The target was a MoaD family protein from Geoglobus.

Target sequence: MVVIELFATLRERYGKRAEVDARTLEEAVRKACEVFGEEFYREVYEEDGTLRDDRIILINGRNVKDMEKIPELREGDRIAIFPPIAGG

Starting nanobody (VHH), numbered sequentially along the chain: DVQLVESGGGVVQPGGSLRLSCVASGYISSEYVMGWYRQAPGKEREKVAHIFSSGAISYADSAKGRFTISRDESKNTVYLQMNSLRPEDTAAYYCRAYDNSYRKEYWGQGTLVTVSS

Predicted structure:
Amino acid sequence: MVVIELFATLRERYGKRAEVDARTLEEAVRKACEVFGEEFYREVYEEDGTLRDDRIILINGRNVKDMEKIPELREGDRIAIFPPIAGG
Amino acid sequence: DVQLVESGGGVVQPGGSLRLSCVASGYISSEYVMGWYRQAPGKEREKVAHIFSSGAISYADSAKGRFTISRDESKNTVYLQMNSLRPEDTAAYYCRAYDNSYRKEYWGQGTLVTVSS
């Protein structure tokens, strides 16, 4: 099982966490929509299927923006998702 | 690293059908989205249909009910079946692939579809 945790305004709107059986980030987010609601998908992915670049997404504490390749998920992996930070 | 080659375009009468193919060569990860965009003369490129590696499908409103995207995983090929074609469907149709693991985008060279009497 992989754990997806939401923070700040995402937590308030969609819920705290979901546990899903998934091997990729996209699969995890898509399955988490069964817990958070279908509208949650677009919080993470653009309409064209790309991962949104204005979110903070951590896999086991590492920001995906710092990864050349987003890895396949393993049992016990934790995904943290934060809303965009307004700043300027 | 990935090359996309479209085929199946041509000239058809209104109400006709065409099937577009997009063959991907090279390496793409297990997490991707592939699909079709089109660009008519004087217009911006617009989404037609997407299929995700998970099997999820998304259509633009203009395509719903008339176009069907499908995939043959064994051939790394994505198809767009276009039925009930109208003159406003006339455009260059482009295959797009996006590798979500490496966050890389690829485009084909396009195939021309002309719907005219």

All structures and binding outcomes described here came from computational prediction, and none was measured.

The first candidate changed the nanobody's Ser101 to Arg and was a far poorer predicted binder. In the starting design, which served as the template, this CDR3 serine lay against the target's Lys69 and made a backbone-to-backbone hydrogen bond with Ile70. The mutant could not be placed reliably on the target. A long, positive side chain beside a lysine may have been both crowded and repelled.

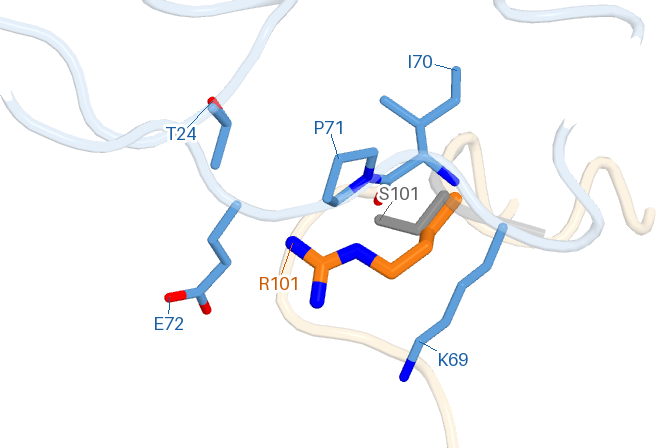
Ser101 to Arg near target Lys69, Ile70 and Glu72, with the old side chain in gray, the new one in orange and target residues in blue. In every panel, a dashed line is a polar contact in that particular model; the text counts only contacts that most of the models share.

Ser101 to Asp together with Tyr102 to Phe was inferior by the score. Tyr102, also in CDR3, had rested on the target's Glu68 and Lys69, and phenylalanine kept its ring while removing a hydroxyl that may have suited those charged neighbors. No dependable binding geometry emerged, and the two mutations' effects could not be separated.

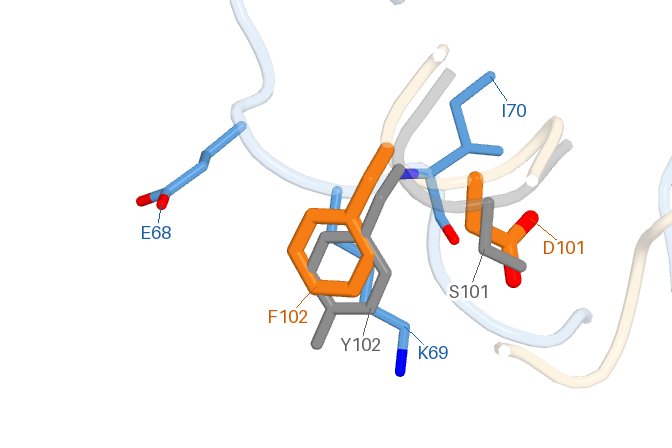
Ser101 to Asp and Tyr102 to Phe beside target Glu68, Lys69 and Ile70.

Combining Ala56 to Pro in CDR2 with Asn100 to Leu in CDR3 was predicted to be advantageous, and this candidate became the template. Proline sat against the target's Arg30 as alanine had, perhaps stiffening the loop. Leucine gave up asparagine's hydrogen bond to the backbone of target Gly49 and only grazed Glu26, Gly49 and Ile70.

Elsewhere, the nanobody's Tyr98 reached Gly49 and its Arg103 gained a hydrogen bond to the Met67 backbone. In CDR1, Glu31 traded its contacts with target Glu26 for a hydrogen bond to Thr24, and Ser30 let go of Glu72. Neither mutation could be credited alone.

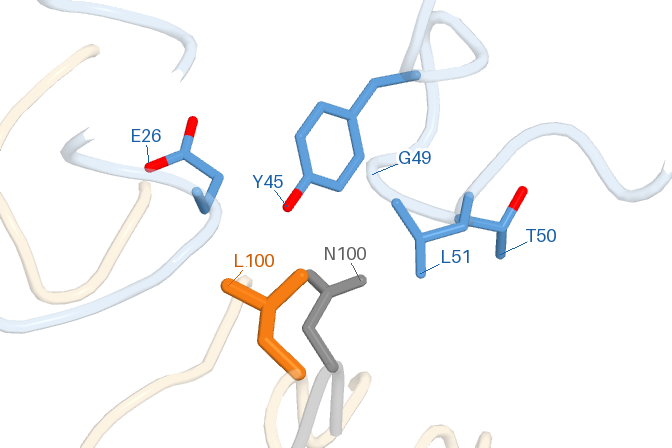
Asn100 to Leu near target Glu26, Gly49 and Thr50.

A candidate carrying Phe52 to Gln and Ser101 to Phe was expected to be a much weaker binder. It replaced a CDR2 ring that had leaned on the target's Glu26 with a flexible polar group, and it added bulk beside the backbone pairing with Ile70. Either change could have accounted for its uncertain placement.

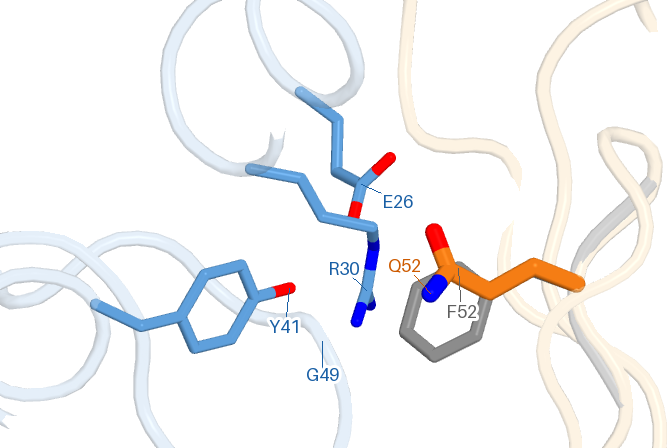
Phe52 to Gln, overlaid on the template's pose, with target Glu26, Arg30, Tyr41 and Gly49.

Tyr27 to Glu with Ser54 to Arg was predicted to be tolerated, ranking about level with the template, which was retained. Position 27 in CDR1 made no lasting contact with either side chain. In CDR2, Ser54 had only brushed the target's Glu26, whereas arginine lay against target Glu27 and formed a salt bridge with it. Exposed salt bridges often gain little because both charges must shed water, which may explain the unchanged result.

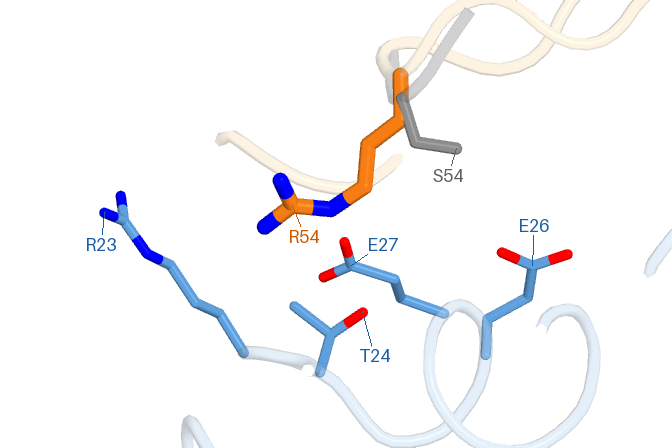
Ser54 to Arg near target Thr24, Glu26 and Glu27.

The combination of His50 to Asp, Arg96 to His and Ser101 to Gln was predicted to be severely damaging. His50 in CDR2 and Arg96 in CDR3 had both touched the target's Asp48, with the arginine supplying a salt bridge and a hydrogen bond to its backbone. Removing that positive charge and adding a negative one plausibly repelled Asp48, although glutamine beside target Lys69 may also have contributed. The complex had no well-defined arrangement.

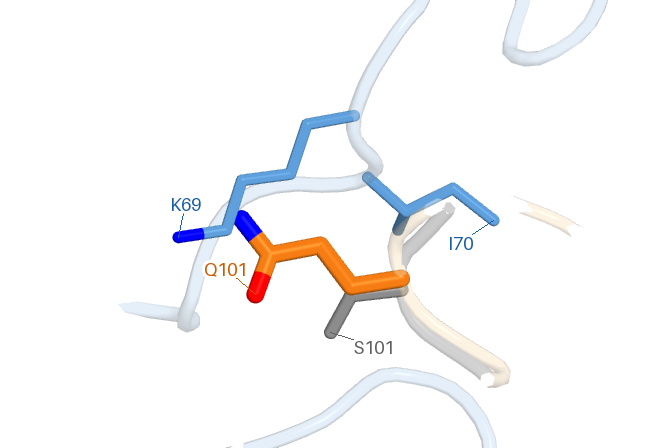
Ser101 to Gln, overlaid on the template's pose, beside target Lys69 and Ile70.

On its own, Tyr98 to Phe gave a far poorer predicted binder with no trustworthy pose. This CDR3 tyrosine had covered the target's Gly49 and Thr50. Only a hydroxyl was removed, suggesting that the site preferred a ring with some polarity, though no hydrogen bond from that hydroxyl had been seen to explain so large a loss.

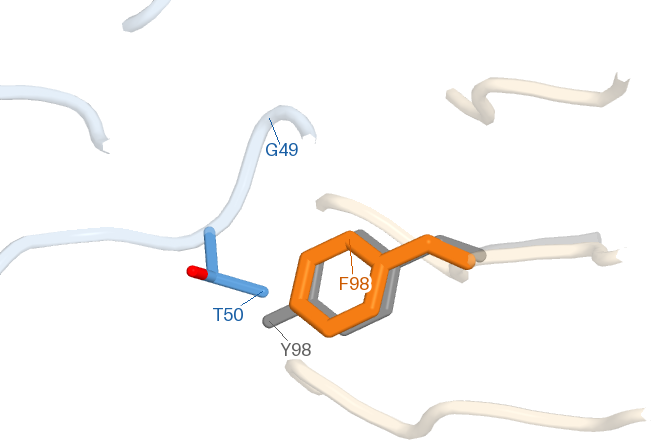
Tyr98 to Phe next to target Gly49 and Thr50.

Reversing a CDR3 charge with Arg103 to Asp was greatly inferior by the score. Arginine had hydrogen-bonded to the target backbone at Val64 and Met67 while lying along Ile70. Backbone carbonyls need hydrogen-bond donors, and the short, negative aspartate offered none, which probably explains why the mutant found no convincing position.

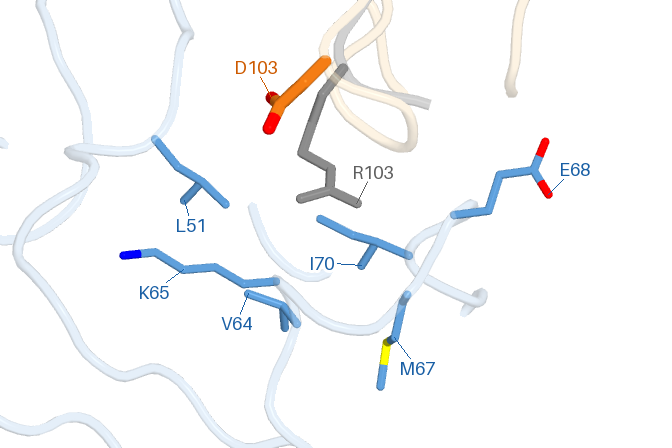
Arg103 to Asp, overlaid on the template's pose, near target Val64, Met67 and Ile70.

With Glu31 to Ser, the nanobody was expected to be a stronger binder, and the mutation was carried into the template. Serine still touched the target's Thr24 but lost glutamate's hydrogen bond to it. The nanobody's Ser30 regained its bond to Glu72 and Ser54 formed one to Glu26, while His50 eased away from Asp48. Taking a negative charge away from this acidic part of the target probably let the neighboring serines settle closer.

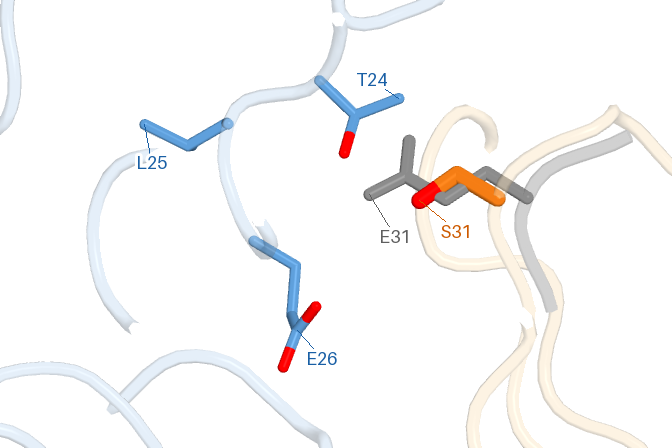
Glu31 to Ser beside target Thr24, Leu25 and Glu26.

His50 to Trp, Tyr98 to His and Ser101 to Asp together were superior by the score, and all three entered the template. Where His50 had only skimmed the target's Glu47 and Asp48, the broader tryptophan lay against both. His98 kept the contact with Thr50, though not Gly49, and remained a polar ring. Asp101 preserved the backbone pairing with Ile70 and nestled against both Ile70 and Lys69, whose charge it complemented.

The nanobody's Tyr27 also gained a hydrogen bond to Lys69, Phe52 moved from Glu26 to Asp48, and Arg96 loosened its hold on Asp48. No single mutation could claim the gain. Asp101 had already appeared in a poorer candidate, so either Phe102 caused that loss or aspartate's value depended on its surroundings.

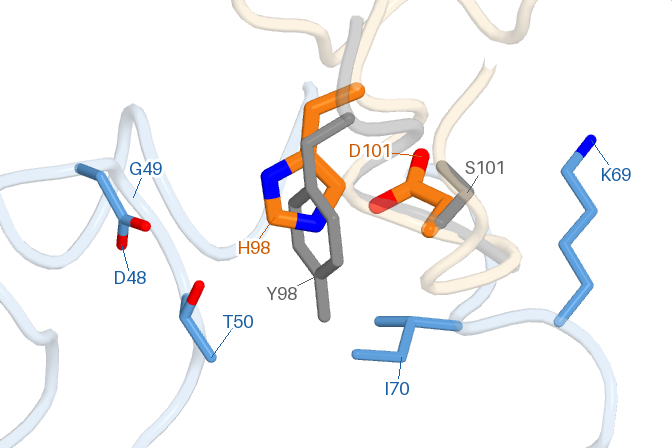
Ser101 to Asp and Tyr98 to His with target Gly49, Thr50, Lys69 and Ile70.

Arg103 to Leu was predicted to be highly damaging. Leucine made only a glancing contact with the target's Ile70 and could not replace the hydrogen bonds to the Val64 and Met67 backbone. The bond from the nanobody's Tyr27 to Lys69 also disappeared. Since both an acidic and a hydrophobic replacement had fared badly, arginine's reach and donor groups appeared to be what mattered.

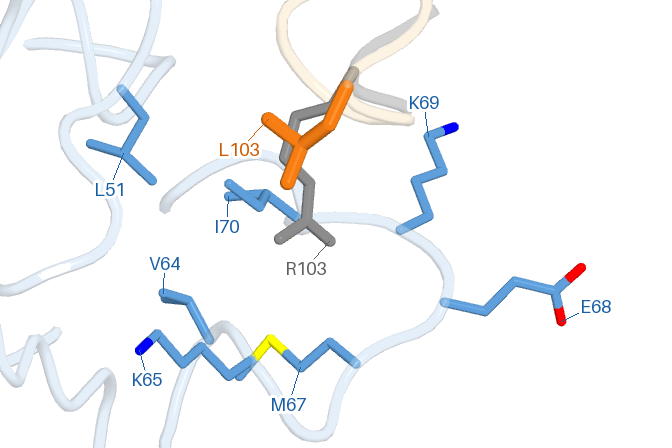
Arg103 to Leu near target Val64, Met67 and Ile70.

Pairing Ser29 to Trp with Phe52 to Leu produced a much poorer predicted binder. Ser29 in CDR1 had been just within reach of the target's Lys69, and tryptophan found no consistent partner. Phe52 had covered Asp48 and Gly49, but leucine only brushed Glu26, Tyr41 and Gly49, perhaps because a branched side chain fits exposed backbone less well than a flat ring. The nanobody's Tyr27, Ser54 and Asp101 each lost a contact, and a renewed salt bridge from Arg96 to target Asp48 did not compensate.

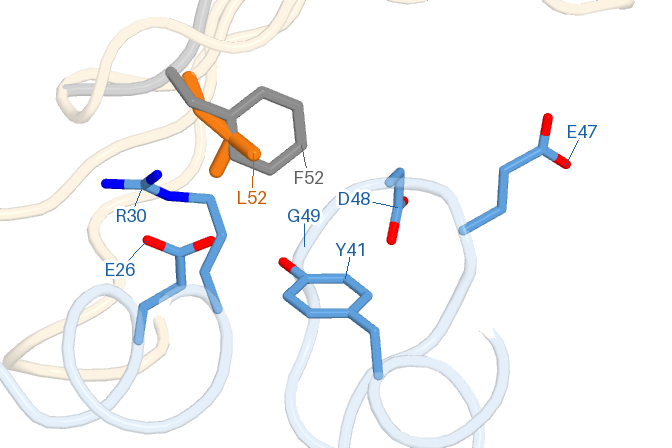
Phe52 to Leu among target Glu26, Tyr41, Asp48 and Gly49.

The single mutation Ser54 to Asp was far inferior by the score, and its placement was unresolved. In this template, the serine hydrogen-bonded to the target's Glu26 and Arg30 and touched Glu27. A hydroxyl can both donate and accept hydrogen bonds. Aspartate might have suited Arg30, but it was probably repelled by the two glutamates.

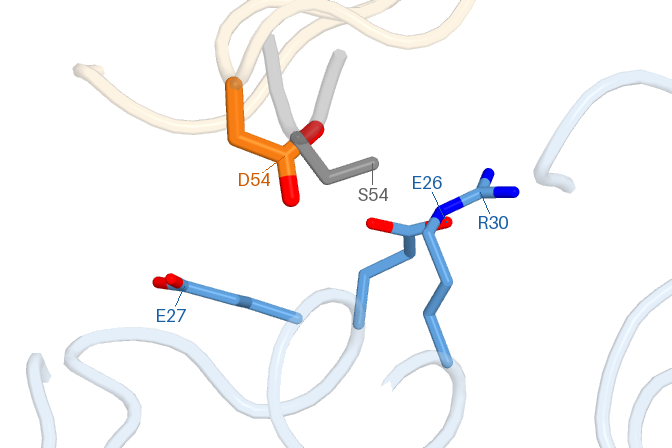
Ser54 to Asp beside target Glu26, Glu27 and Arg30.

Shortening Leu100 to Ala was expected to give a much weaker binder. Leucine had by now settled against the target's Glu26 and Gly49, whereas alanine reached neither and scarcely met Ile70, presumably leaving a gap. Again the nanobody's Tyr27 lost its bond to Lys69 while Arg96 recovered its salt bridge to Asp48.

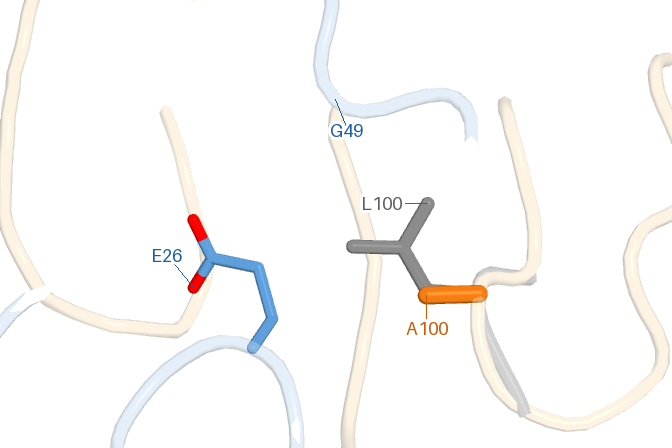
Leu100 to Ala near target Glu26 and Gly49.

Phe52 to Leu, Pro56 to Trp and Arg103 to Tyr were jointly predicted to be very damaging. They removed the ring over target Asp48 and Gly49, put a bulky group beside Arg30, and took away the arginine that bonded to the Val64 and Met67 backbone. With no reliable pose, the loss could not be apportioned, although the earlier mutations at position 103 suggested that losing arginine might have been enough.

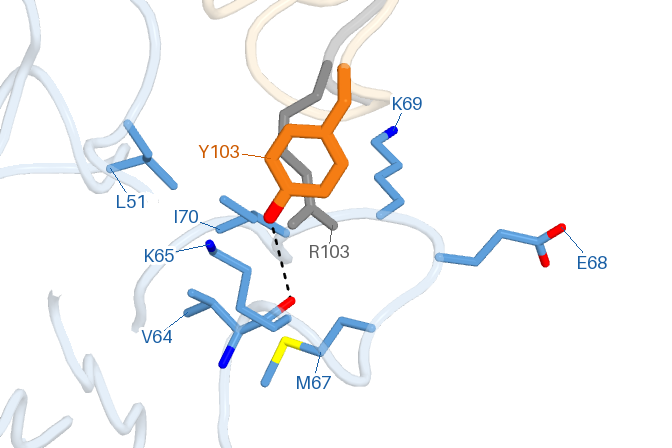
Arg103 to Tyr near target Val64, Met67 and Ile70.

Changing only Pro56 to Ser yielded a far poorer predicted binder. Serine made a new hydrogen bond to the target's Arg30, where proline had simply rested, but the nearby Ser54 of the nanobody lost its bond to Glu26 and its contact with Glu27. Proline's rigid ring may have held CDR2 in the shape those interactions required.

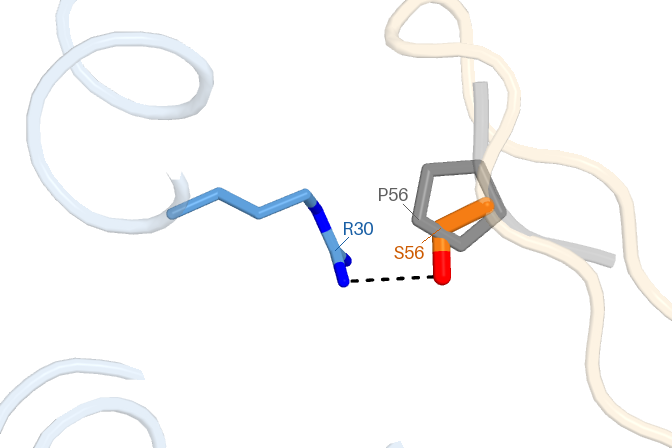
Pro56 to Ser beside target Arg30.

Ser54 to Ala with Leu100 to Gly was predicted to be strongly damaging. Alanine still touched the target's Glu27 but had no hydroxyl for Glu26 and Arg30. Glycine vacated the space over Glu26 and Gly49 and hardly reached Ile70. The nanobody's Arg96 gained bonds to Asp48 and Thr50, while Tyr27 lost Lys69. Because trimming Leu100 alone had already been so costly, the share due to Ala54 remained unclear.

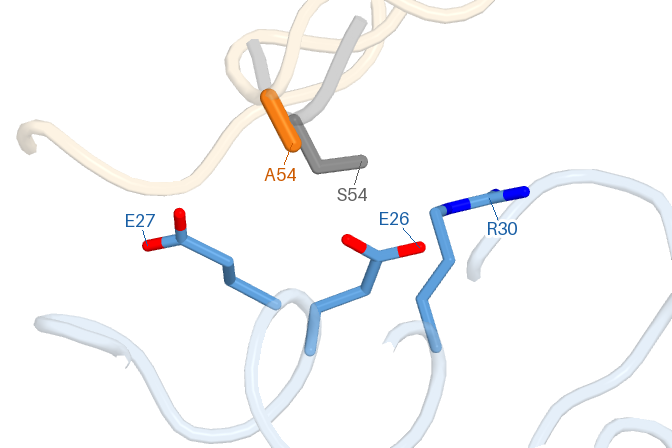
Ser54 to Ala with target Glu26, Glu27 and Arg30.

A candidate with Ser29 to Tyr and Arg96 to Glu was expected to be a far weaker binder and could not be positioned with confidence. The original residues had only marginal contacts, with target Lys69 and Asp48 respectively. Even so, glutamate near Asp48 could have been repulsive, and a large ring at position 29 could have disturbed CDR1.

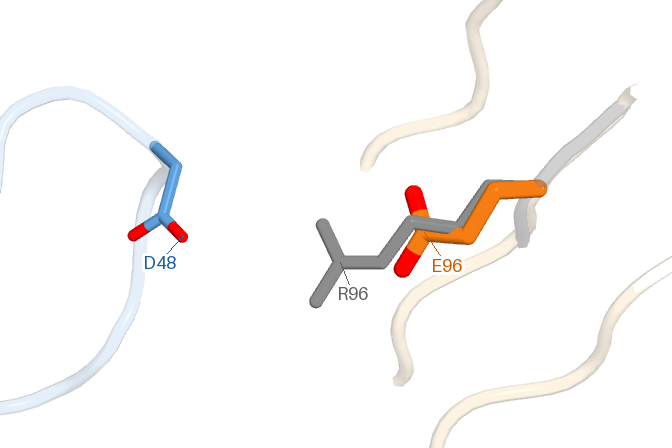
Arg96 to Glu, overlaid on the template's pose, near target Asp48.

Phe52 to Tyr alongside Tyr102 to Glu was much inferior by the score. Tyr52 hydrogen-bonded to the backbone of target Glu47 but no longer lay over Asp48 and Gly49. Glu102 kept contact with Lys69 and lost Glu68, possibly through charge repulsion. The nanobody's Arg96 and His98 gained polar contacts with Asp48, and His98 also reached Gly49, yet these apparently did not make up for what the two original rings had provided.

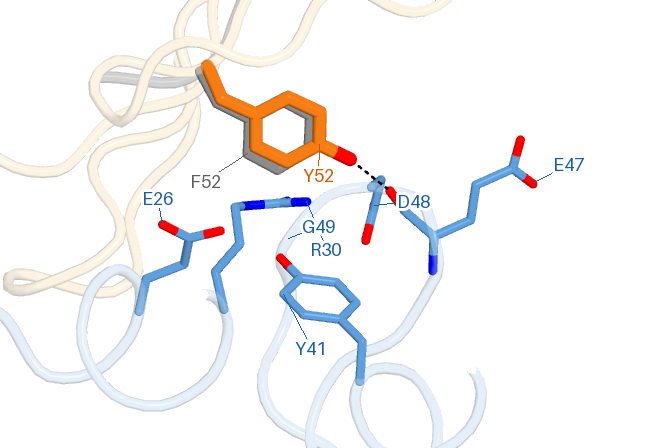
Phe52 to Tyr near target Glu47, Asp48 and Gly49.

The best design overall was the template carrying Glu31 to Ser, His50 to Trp, Ala56 to Pro, Tyr98 to His, Asn100 to Leu and Ser101 to Asp. It was a far better predicted binder than the starting nanobody, and its interface was modelled with confidence.

Final sequence: DVQLVESGGGVVQPGGSLRLSCVASGYISSSYVMGWYRQAPGKEREKVAWIFSSGPISYADSAKGRFTISRDESKNTVYLQMNSLRPEDTAAYYCRAHDLDYRKEYWGQGTLVTVSS

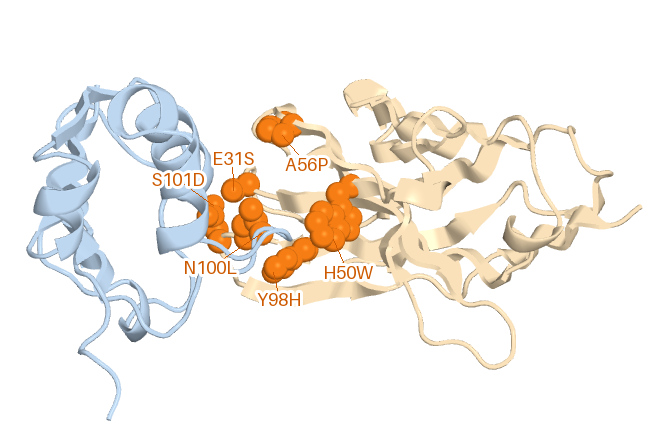
The final complex, with the target in pale blue, the nanobody in pale orange and side chains that differ from the start as orange spheres.

Along the target's Val64 to Ile70 stretch, the predictions favored a nanobody with Arg103 donating hydrogen bonds to the backbone, Tyr102 lying on Glu68 and Lys69, and a small residue at 101, serine or aspartate, pairing through its backbone with Ile70. Over the target's Glu47 to Thr50 loop, they favored broad rings at 50 and 52, a polar ring at 98 and leucine's bulk at 100. Facing the target's Thr24, Glu26, Glu27 and Arg30, they favored serines at 31 and 54, with a rigid proline at 56. The nanobody's Tyr27 and Ser30 added hydrogen bonds to Lys69 and Glu72.

The predictions argued against replacing Arg103, shrinking Leu100 or putting acidic side chains at 31 and 54. Less certainly, since these changes mostly came in combinations, they also disfavored acids near target Asp48, large residues at 29 or 101, and substitutes for Phe52 or Tyr102. An extra hydrogen bond or salt bridge was not enough to improve predicted binding when the surrounding fit was lost.